# Reshaping a Helical Minibinder for a MarR Family Protein

## The surface to be covered

The binder lies over a largely greasy surface of its target, built mostly from helices. Leucines, isoleucines, alanines, tryptophans and a methionine make up the middle. Around them sit polar and charged groups: asparagines, several arginines and a glutamate. A good partner therefore needs oily side chains for the centre and well-matched polar ones for the edge.

The target is a MarR family protein from Alphaproteobacteria, and the sequence shown may be one domain of it. MarR proteins are best known as bacterial transcription regulators. Every structure and outcome below is computed; none has been measured in a laboratory.

Target sequence: MSLISHWNTRMDAARAGTEFVDIRPADMRVFGNLRGRSVRLSAIHKEMSFSRQAAQQAVDRLVKHGMLEVTLDPNSKRDKLVSITEKGHRWRSIAADQIRQIETEIADVIGDDAKEELRSALTSLLQATQK

The binder is a 65-residue minibinder with two main helices joined by a short loop.

Starting binder sequence: SEELEEAEKRLEEAKEVAAALNLFAGWRMQFIPPDVEFTEKILEFAKKLLEFAEEEVEEAEEAES

Here is the predicted structure of the unmutated complex.
């Protein structure tokens, strides 16, 4: 199993048995790319290479799941603000915890030695360029 | 030759690790408040890993010519 496939399985397992299990993977990617911010609906389609219609559908499904809310932008007649709800922030917290757990596992198996080797290599390169 | 085959295998492994590190850096940007310094170190490590593996293949190719 590739490392990418393994880490994707770990992230999917973090959703299993939770209130987030029924959210489509593609919609979860839209959610993640908000990066915890309130964004304009028009920006979502550009950042994700989605058509306006596909972006709207993903946001609508995430609103239905209680992950997002949409309000009118008071300074724009043509756009809406998409914001993350309290439920959405709970998922972000679970995902962050899983990511930190993966970091700890990397450090326990490979990362301490690899991290120290990286630090040593960068220090040596810095010293060589200073002389 | 064995040296070229080994260098090419290490390059393929380096590509897989670099892709995984880029995925992981992306997740950190999505879900963890910006720790720009550590995320940038992860990405720089991935770049150096690829550069080193590519140089090994080039050296092995020259040794066979």
């Amino acid at each position: 199993m590739s490392l990418i496939s393994h880490w994707n399985t770990r992230m999917d397992a973090a959703r299993a048995g939770t209130e987030f299990v029924d959210i489509r993977p593609a919609d979860m990617r839209v959610f993640g790319n908000l990066r915890g911010r309130s964004v304009r609906l028009s920006a979502i389609h550009k950042e994700m290479s989605f058509s306006r219609q596909a972006a709207q559908q993903a946001v609508d499904r995430l609103v239905k799941h209680g992950m997002l809310e949409v309000t009118l932008d008071p300074n724009s007649k043509r756009d809406k603000l998409v914001s993350i709800t309290e439920k959405g922030h709970r998922w972000r917290s679970i995902a962050a915890d899983q990511i930190r757990q993966i970091e700890t596992e990397i450090a326990d198996v490979i990362g301490d030695d690899a991290k120290e080797e990286l630090r040593s290599a960068l220090t040596s390169l810095l010293q060589a360029t200073q002389k | 030759s064995e040296e070229l085959e080994e260098a090419e295998k290490r390059l393929e492994e380096a590509k897989e690790v670099a892709a995984a590190l880029n995925l992981f850096a992306g997740w950190r940007m999505q879900f963890i408040p910006p720790d720009v310094e550590f995320t940038e170190k992860i990405l720089e490590f991935a770049k150096k890993l690829l550069e080193f593996a590519e140089e090994e293949v080039e050296e092995a190719e020259e040794a066979e010519s």

In the starting model, binder helix 1 does most of the work. Binder W27 packs against target W7, N8, M11 and I99, and binder F24 against W7, I99, I102 and E103. Binder F31 lies on G32, R92, A95, A96 and I99. At the edge, binder R28 forms a salt bridge with target E103, while Q30 packs on G32, hydrogen-bonds to N33 and uses its backbone to hydrogen-bond to R92. From helix 2, binder F45 reaches target L118.

Each candidate below changes the running best. Try to answer each question before reading on.

## F31Y + I32L + E40K

What happens when the end of helix 1 gets F31Y, the adjoining loop gets I32L, and helix 2 gets E40K?

Prediction: the modelled interaction gets much stronger, and all three substitutions are carried forward. Y31 keeps F31's packing on target G32, R92, A95 and I99, gives up A96, and adds both packing and a hydrogen bond to W91. L32 holds the same neighbours as I32: A96, I99 and R100. Position 40 has no steady target contact before or after. Tyrosine's hydroxyl, which phenylalanine lacks, probably helps at this mixed greasy and polar spot, but the whole pose also shifts and the three changes are not separated.

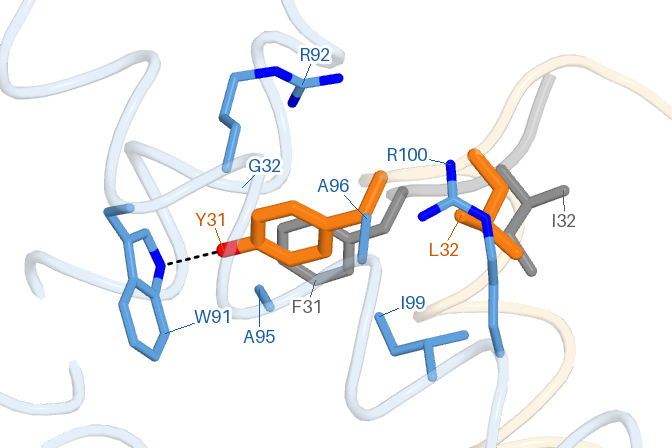
Binder substitutions F31Y and I32L near target W91, R92, A96 and I99, with the old side chains in gray, the new ones in orange and the target's residues in blue. Each close-up shows one of several predicted models, with close polar atoms joined by dashes; some don't hold up in repeat predictions, and the text doesn't count them.

## E13H + I42M + F45M

Can the binder accept E13H in helix 1 together with I42M and F45M in helix 2?

Prediction: affinity decreases, so the running best stays. H13 loses E13's packing on target L126. M42 still packs on I106, as I42 did. F45 had covered I110, L118, A121 and L125; M45 keeps only L118 and picks up K115. The likely reason is that methionine, without an aromatic ring, fills this greasy patch less well, though the loss at position 13 may contribute.

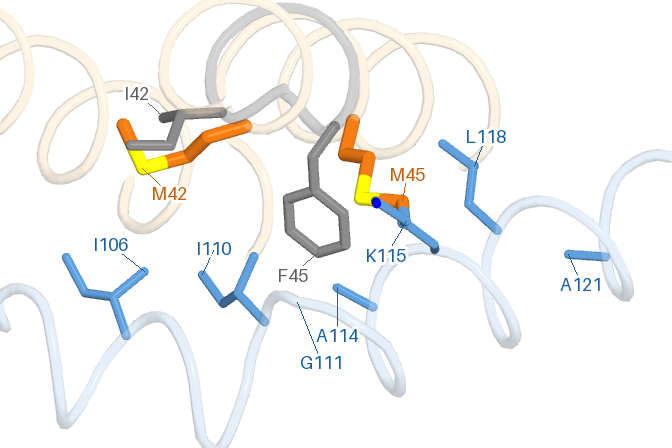
Binder substitutions F45M and I42M near target I106, I110, L118 and A121.

## E16K + R28Y + F38L

What if helix 1 takes E16K and R28Y while helix 2 takes F38L?

Prediction: this candidate is expected to diminish binding severely, and it is dropped. The model finds no dependable placement for it, so only the contacts at stake can be described. E16 packs on target S2 and its side chain hydrogen-bonds to the backbone of L3; R28 forms the salt bridge with E103; F38 packs on E103. An uncharged tyrosine cannot replace that salt bridge, which may be part of the trouble, but the three changes cannot be told apart.

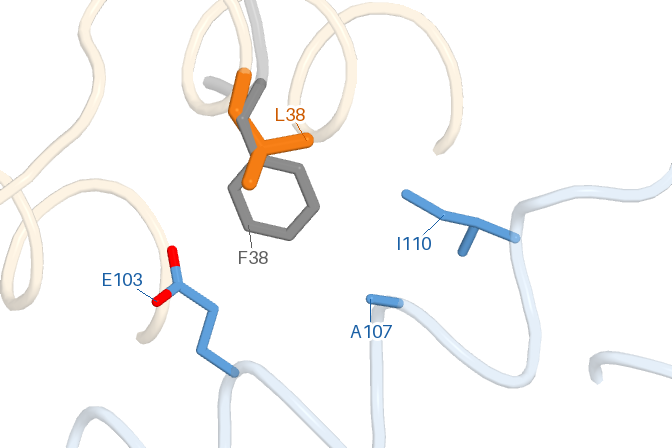
Binder substitution F38L, laid onto the earlier design's pose, near target E103, A107 and I110.

## R28M + M29K + E51K

Is a greasy residue at 28 workable if M29K sits beside it and E51K is added on helix 2?

Prediction: modelled affinity falls, and the running best is unchanged. M28 loses the salt bridge and only grazes target I99 and E103. K29 touches R35 as lightly as M29 did, and position 51 contacts nothing steadily in either version. Elsewhere, E16 lets go of S2 and L3. Losing the charge pairing with E103 is a plausible cause, alongside the loss at E16.

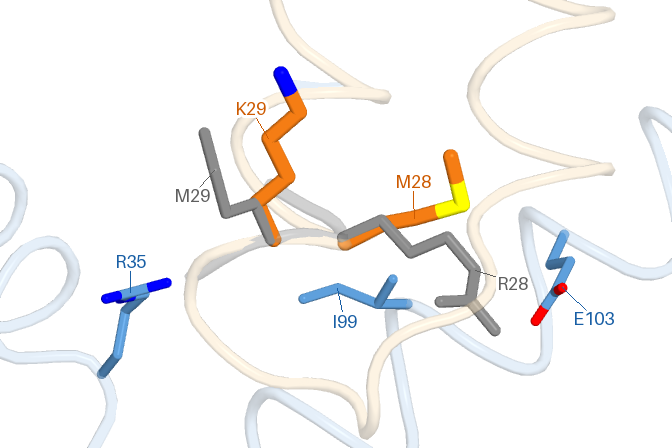
Binder substitutions R28M and M29K near target R35, I99 and E103.

## L23H + F24K + Y31E

How does helix 1 fare with three more polar residues, L23H, F24K and Y31E?

Prediction: binding is expected to weaken drastically, and nothing is carried forward. Again the model offers no placement to trust. The running best has L23 on target I4, F24 among W7, I99, I102, E103 and I106, and Y31 packed on G32, W91, R92, A95 and I99 with a hydrogen bond to W91. Swapping oily and aromatic side chains for charged or more polar ones probably suits this greasy region badly; which swap matters most is unknown.

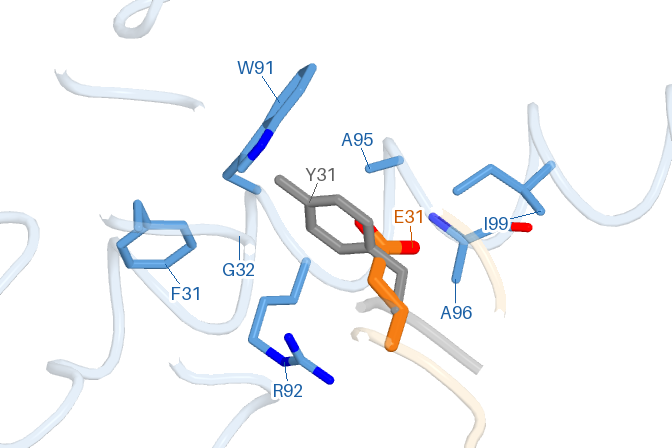
Binder substitution Y31E, laid onto the earlier design's pose, near target G32, W91, R92 and I99.

## A14V + L21E + I42V

What does the interface make of A14V and L21E in helix 1, combined with I42V in helix 2?

Prediction: a large drop in affinity, leaving the running best in place. The candidate has no reliable modelled pose. Before the change, L21 and I42 both pack on target I106, while A14 has no steady contact. Putting a negative charge where leucine met an isoleucine is the likeliest problem, though this candidate does not isolate it.

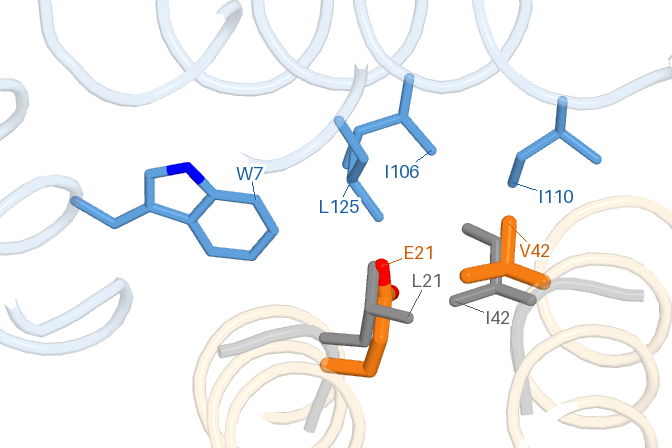
Binder substitutions L21E and I42V near target W7, I106, I110 and L125.

## V17I + R28K + F52Y

Do three conservative swaps, V17I and R28K in helix 1 and F52Y in helix 2, help?

Prediction: the modelled interaction gets weaker, and the running best stays. Locally, the contacts look sound. I17 packs on target L122, where V17 only brushed L125; K28 keeps the salt bridge with E103; Y52 still packs on R119 and adds a hydrogen bond to it. The damage appears elsewhere: E16 loses S2 and L3, and loop residue D35 comes close to E103. Two negative charges side by side may repel, which could offset the local gains.

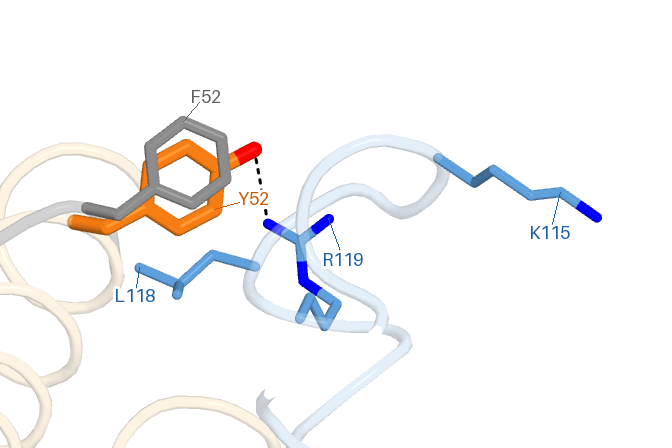
Binder substitution F52Y near target K115, L118 and R119.

## E13K + E16Y + F52Y

What if F52Y returns with E13K and E16Y, both on helix 1?

Prediction: this combination is expected to diminish binding strongly, so it is set aside. K13 still packs on target L126, and Y52 packs on K115 and R119 with a hydrogen bond to R119. Y16, however, gives up both S2 and the backbone of L3 for a faint touch on I4. Binder D35 again sits near E103. The lost polar contact at 16 fits the result, but the changes came together.

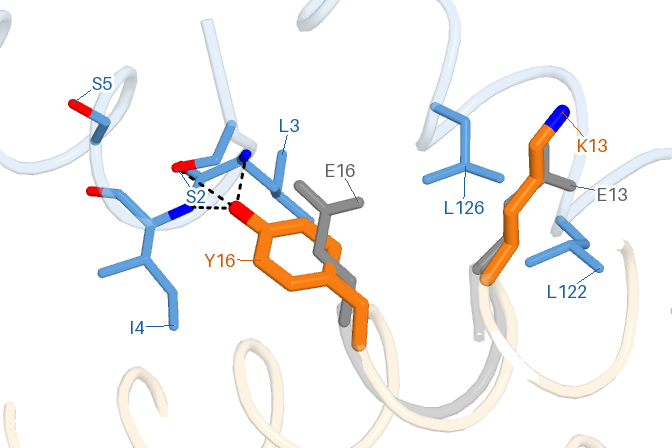
Binder substitutions E16Y and E13K near target S2, L3, I4 and L126.

## R28L + Y31F + E51K

Can helix 1 do without its polar groups at R28L and Y31F, with E51K on helix 2?

Prediction: affinity falls steeply, and the running best is kept. No trustworthy pose emerges. At stake are R28's salt bridge with target E103 and Y31's hydrogen bond to W91; E51 had no steady contact. Neither leucine nor phenylalanine has a side chain able to make those polar interactions, which likely hurts, though the shares of the two cannot be divided.

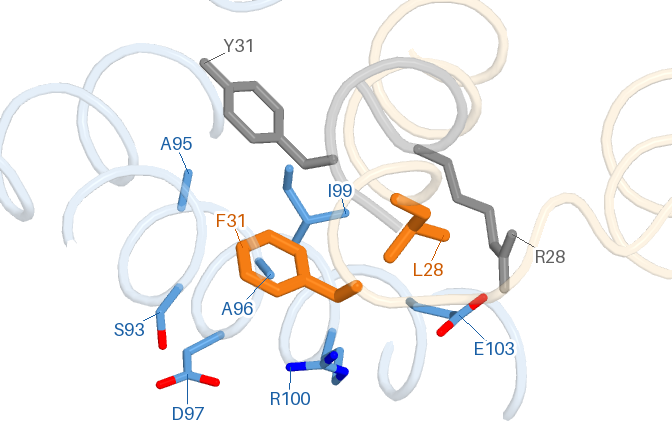
Binder substitutions Y31F and R28L, laid onto the earlier design's pose, near target A95, A96, I99 and E103.

## M29K + D35N + E44D

What follows from M29K in helix 1, D35N in the loop and E44D in helix 2?

Prediction: predicted affinity increases, and all three substitutions join the running best. K29 now packs on target R35, which M29 barely met, despite the like charges. Positions 35 and 44 have no steady contact before or after. The contacts do not clearly explain the gain. One possibility is that neutral N35 removes a negative charge that could trouble target E103.

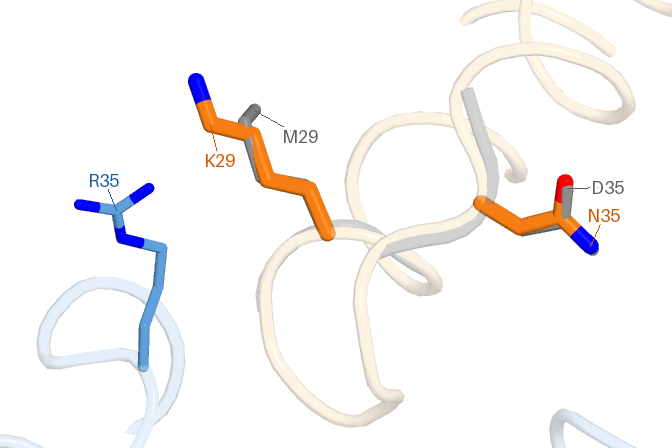
Binder substitutions M29K and D35N near target R35.

## E16T + Y31E + K41R

Does glutamate at 31 fare differently beside E16T in helix 1 and K41R in helix 2?

Prediction: binding is expected to be far weaker, and the running best stands. The model cannot settle on a pose. E16's contacts with target S2 and the L3 backbone are at risk, as are Y31's packing on G32, W91, R92, A95 and I99 and its hydrogen bond to W91. K41 had no steady contact. Trading an aromatic ring for a charged side chain probably costs packing here, but E16T may also contribute.

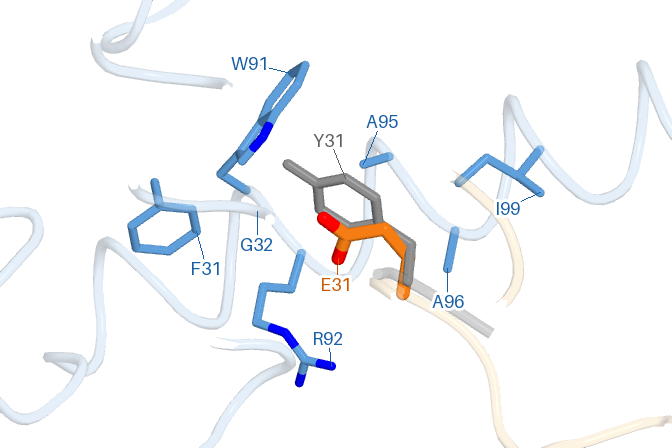
Binder substitution Y31E near target G32, W91, R92 and I99.

## I42V

What does trimming a single helix 2 side chain, I42V, do on its own?

Prediction: this substitution is predicted to boost binding, and V42 is carried forward. Both isoleucine and valine graze target I106 and I110, so the contacts do not account for the improvement. Because nothing else changes, the predicted gain does belong to this substitution.

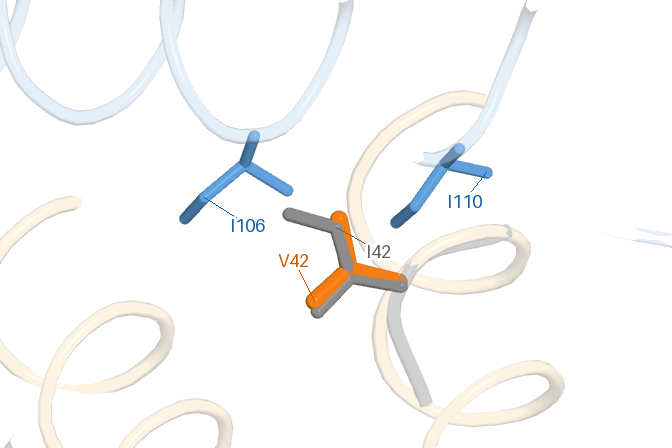
Binder substitution I42V near target I106 and I110.

## R28L + Y31F + E51K, on the updated binder

Does the running best, now with K29, N35, D44 and V42, tolerate this trio?

Prediction: the modelled interaction again gets much weaker, and the trio is rejected. This time the pose can be read. L28 loses the salt bridge and barely meets target I99. F31 still packs on G32, R92, A95 and I99 but loses W91 entirely, while K29 no longer packs on R35. Position 51 remains without steady contact. The missing polar partners for E103 and W91 are the likely cause, taken together.

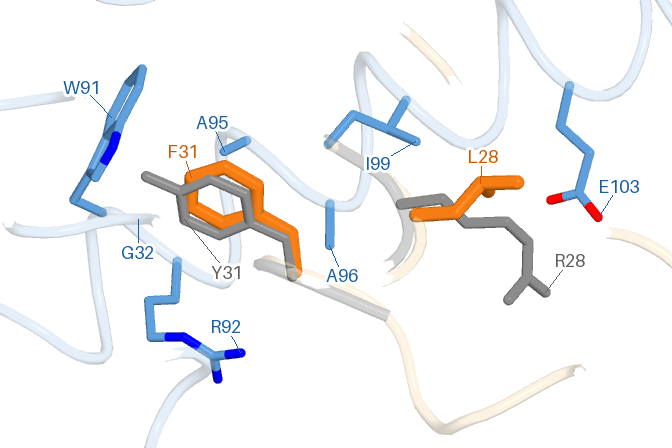
Binder substitutions Y31F and R28L near target G32, W91, R92 and E103.

## K47P

Can helix 2 take a proline at 47, a position with no steady target contact?

Prediction: affinity decreases, so K47 stays. P47 touches nothing on the target either, yet contacts change elsewhere. Binder Y31 gains A96 but loses its packing on W91, K29 loses R35, N35 gains a hydrogen bond to E103, and F38 gains I106. Proline commonly disrupts helices, so a disturbed helix 2 is a reasonable explanation.

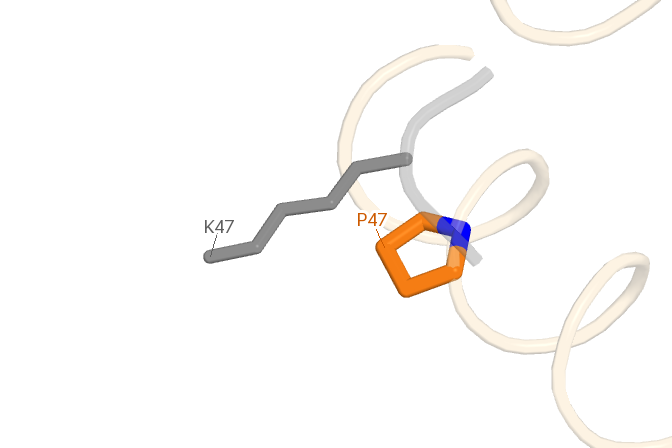
Binder substitution K47P, with no target residue close enough to be drawn.

## E8R + R28L + Y31F

What if R28L and Y31F come with E8R, near the start of helix 1, instead of E51K?

Prediction: a severe loss of affinity, with the running best retained. Position 8 makes no steady contact in either form. L28 again just grazes target I99, and F31 again lacks W91. Binder L21 loses I106 and K29 loses R35, while F52 gains K115. As before, losing the polar contacts at 28 and 31 offers a likely but shared explanation.

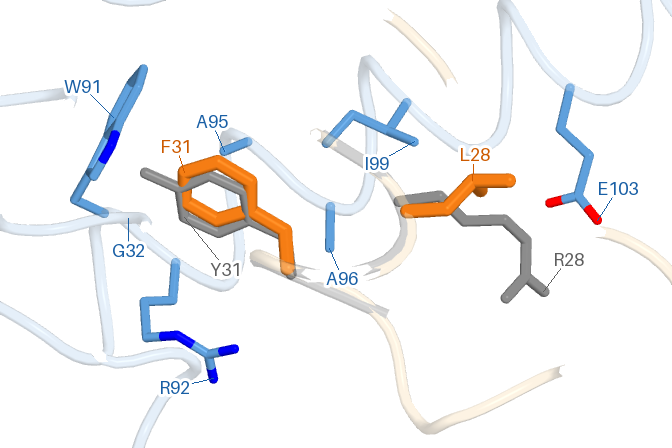
Binder substitutions Y31F and R28L near target G32, W91, R92 and E103.

## E16H

How much does E16, in helix 1, matter when E16H is the only change?

Prediction: this swap is predicted to diminish binding, and E16 is kept. H16 loses the packing on target S2 and the hydrogen bond to the backbone of L3, leaving a slight touch on I4. With no other substitution present, the predicted loss can be assigned to position 16. Losing that polar contact is the probable reason.

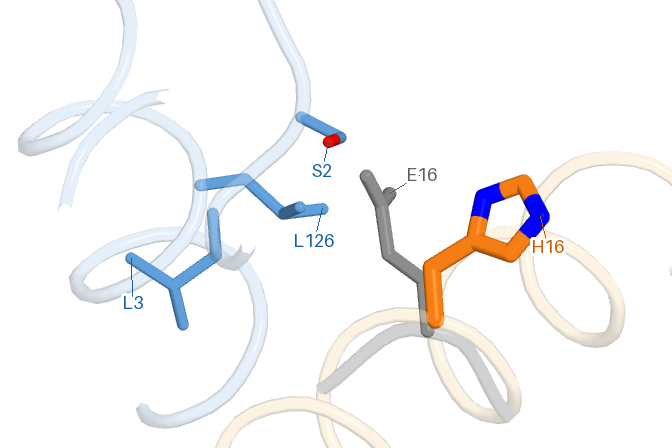
Binder substitution E16H near target S2, L3 and L126.

## E16A + R28E + K29R

What becomes of helix 1 with E16A, R28E and K29R together?

Prediction: affinity drops sharply, and the running best is unchanged. A16 has no steady target contact. E28 faces target E103 with a like charge where R28 had made a salt bridge, and R29 barely reaches R35. New contacts from N35 to E103 and from F38 to I106 do not rescue the candidate, and F52 loses L118. Repulsion at 28 probably weighs heavily, though the loss at 16 accompanies it.

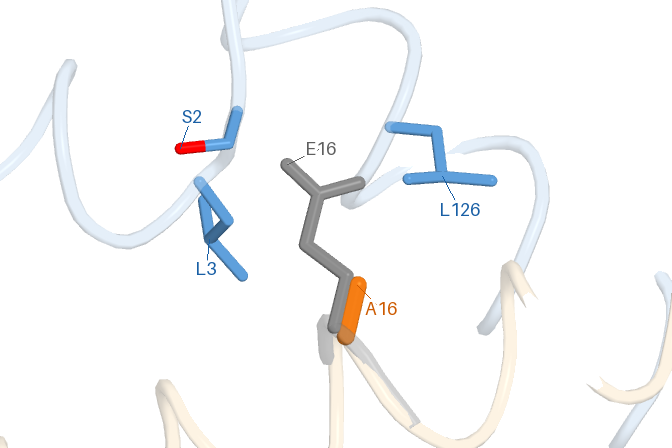
Binder substitution E16A near target S2, L3 and L126.

## The overall best

The best design carries F31Y, I32L, E40K, M29K, D35N, E44D and I42V. Its predicted affinity is far higher than the starting binder's, and its modelled interface is a confident one.

Final binder sequence: SEELEEAEKRLEEAKEVAAALNLFAGWRKQYLPPNVEFTKKVLDFAKKLLEFAEEEVEEAEEAES

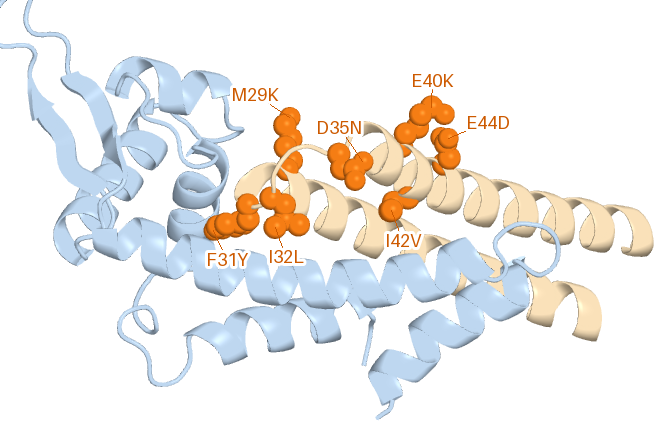
The whole final complex, with the target in pale blue, the binder in pale orange, and the side chains that differ from the start as orange spheres.

## What this target wants from a binder

The predictions favor a greasy, partly aromatic core on helix 1. Binder L21, F24 and W27 cover target I106, W7, I99 and their neighbours, with A20 fitting against L3, I4 and W7. Charged replacements at 21 and 24 appeared only in much weaker candidates, always with other changes. W27, A20 and Q30 were never altered, so their importance is inferred from contacts alone.

Position 31 favors tyrosine, which combines packing with a hydrogen bond to target W91. Phenylalanine and glutamate both accompanied large predicted losses, though never alone. Position 28 favors arginine opposite target E103. Lysine kept the salt bridge but came in a weaker combination, so its own effect is open; greasy residues and glutamate are best avoided.

Glutamate at 16 has the clearest support on helix 1: histidine alone weakened the prediction, and every other replacement tried there came in a weaker candidate. At 29 and 35, lysine and asparagine belong to the best design, but their separate contributions are unknown.

On helix 2, F45 should stay large and aromatic against I110, L118 and A121, a preference drawn from one mixed candidate. Valine at 42 is favored on its own evidence, even though its contacts do not say why. Tyrosine at 52 gains a hydrogen bond to R119 but remains unproven, having appeared only in weaker combinations. Finally, avoid proline at 47: a residue that never touches the target can still matter to the helix that presents the others.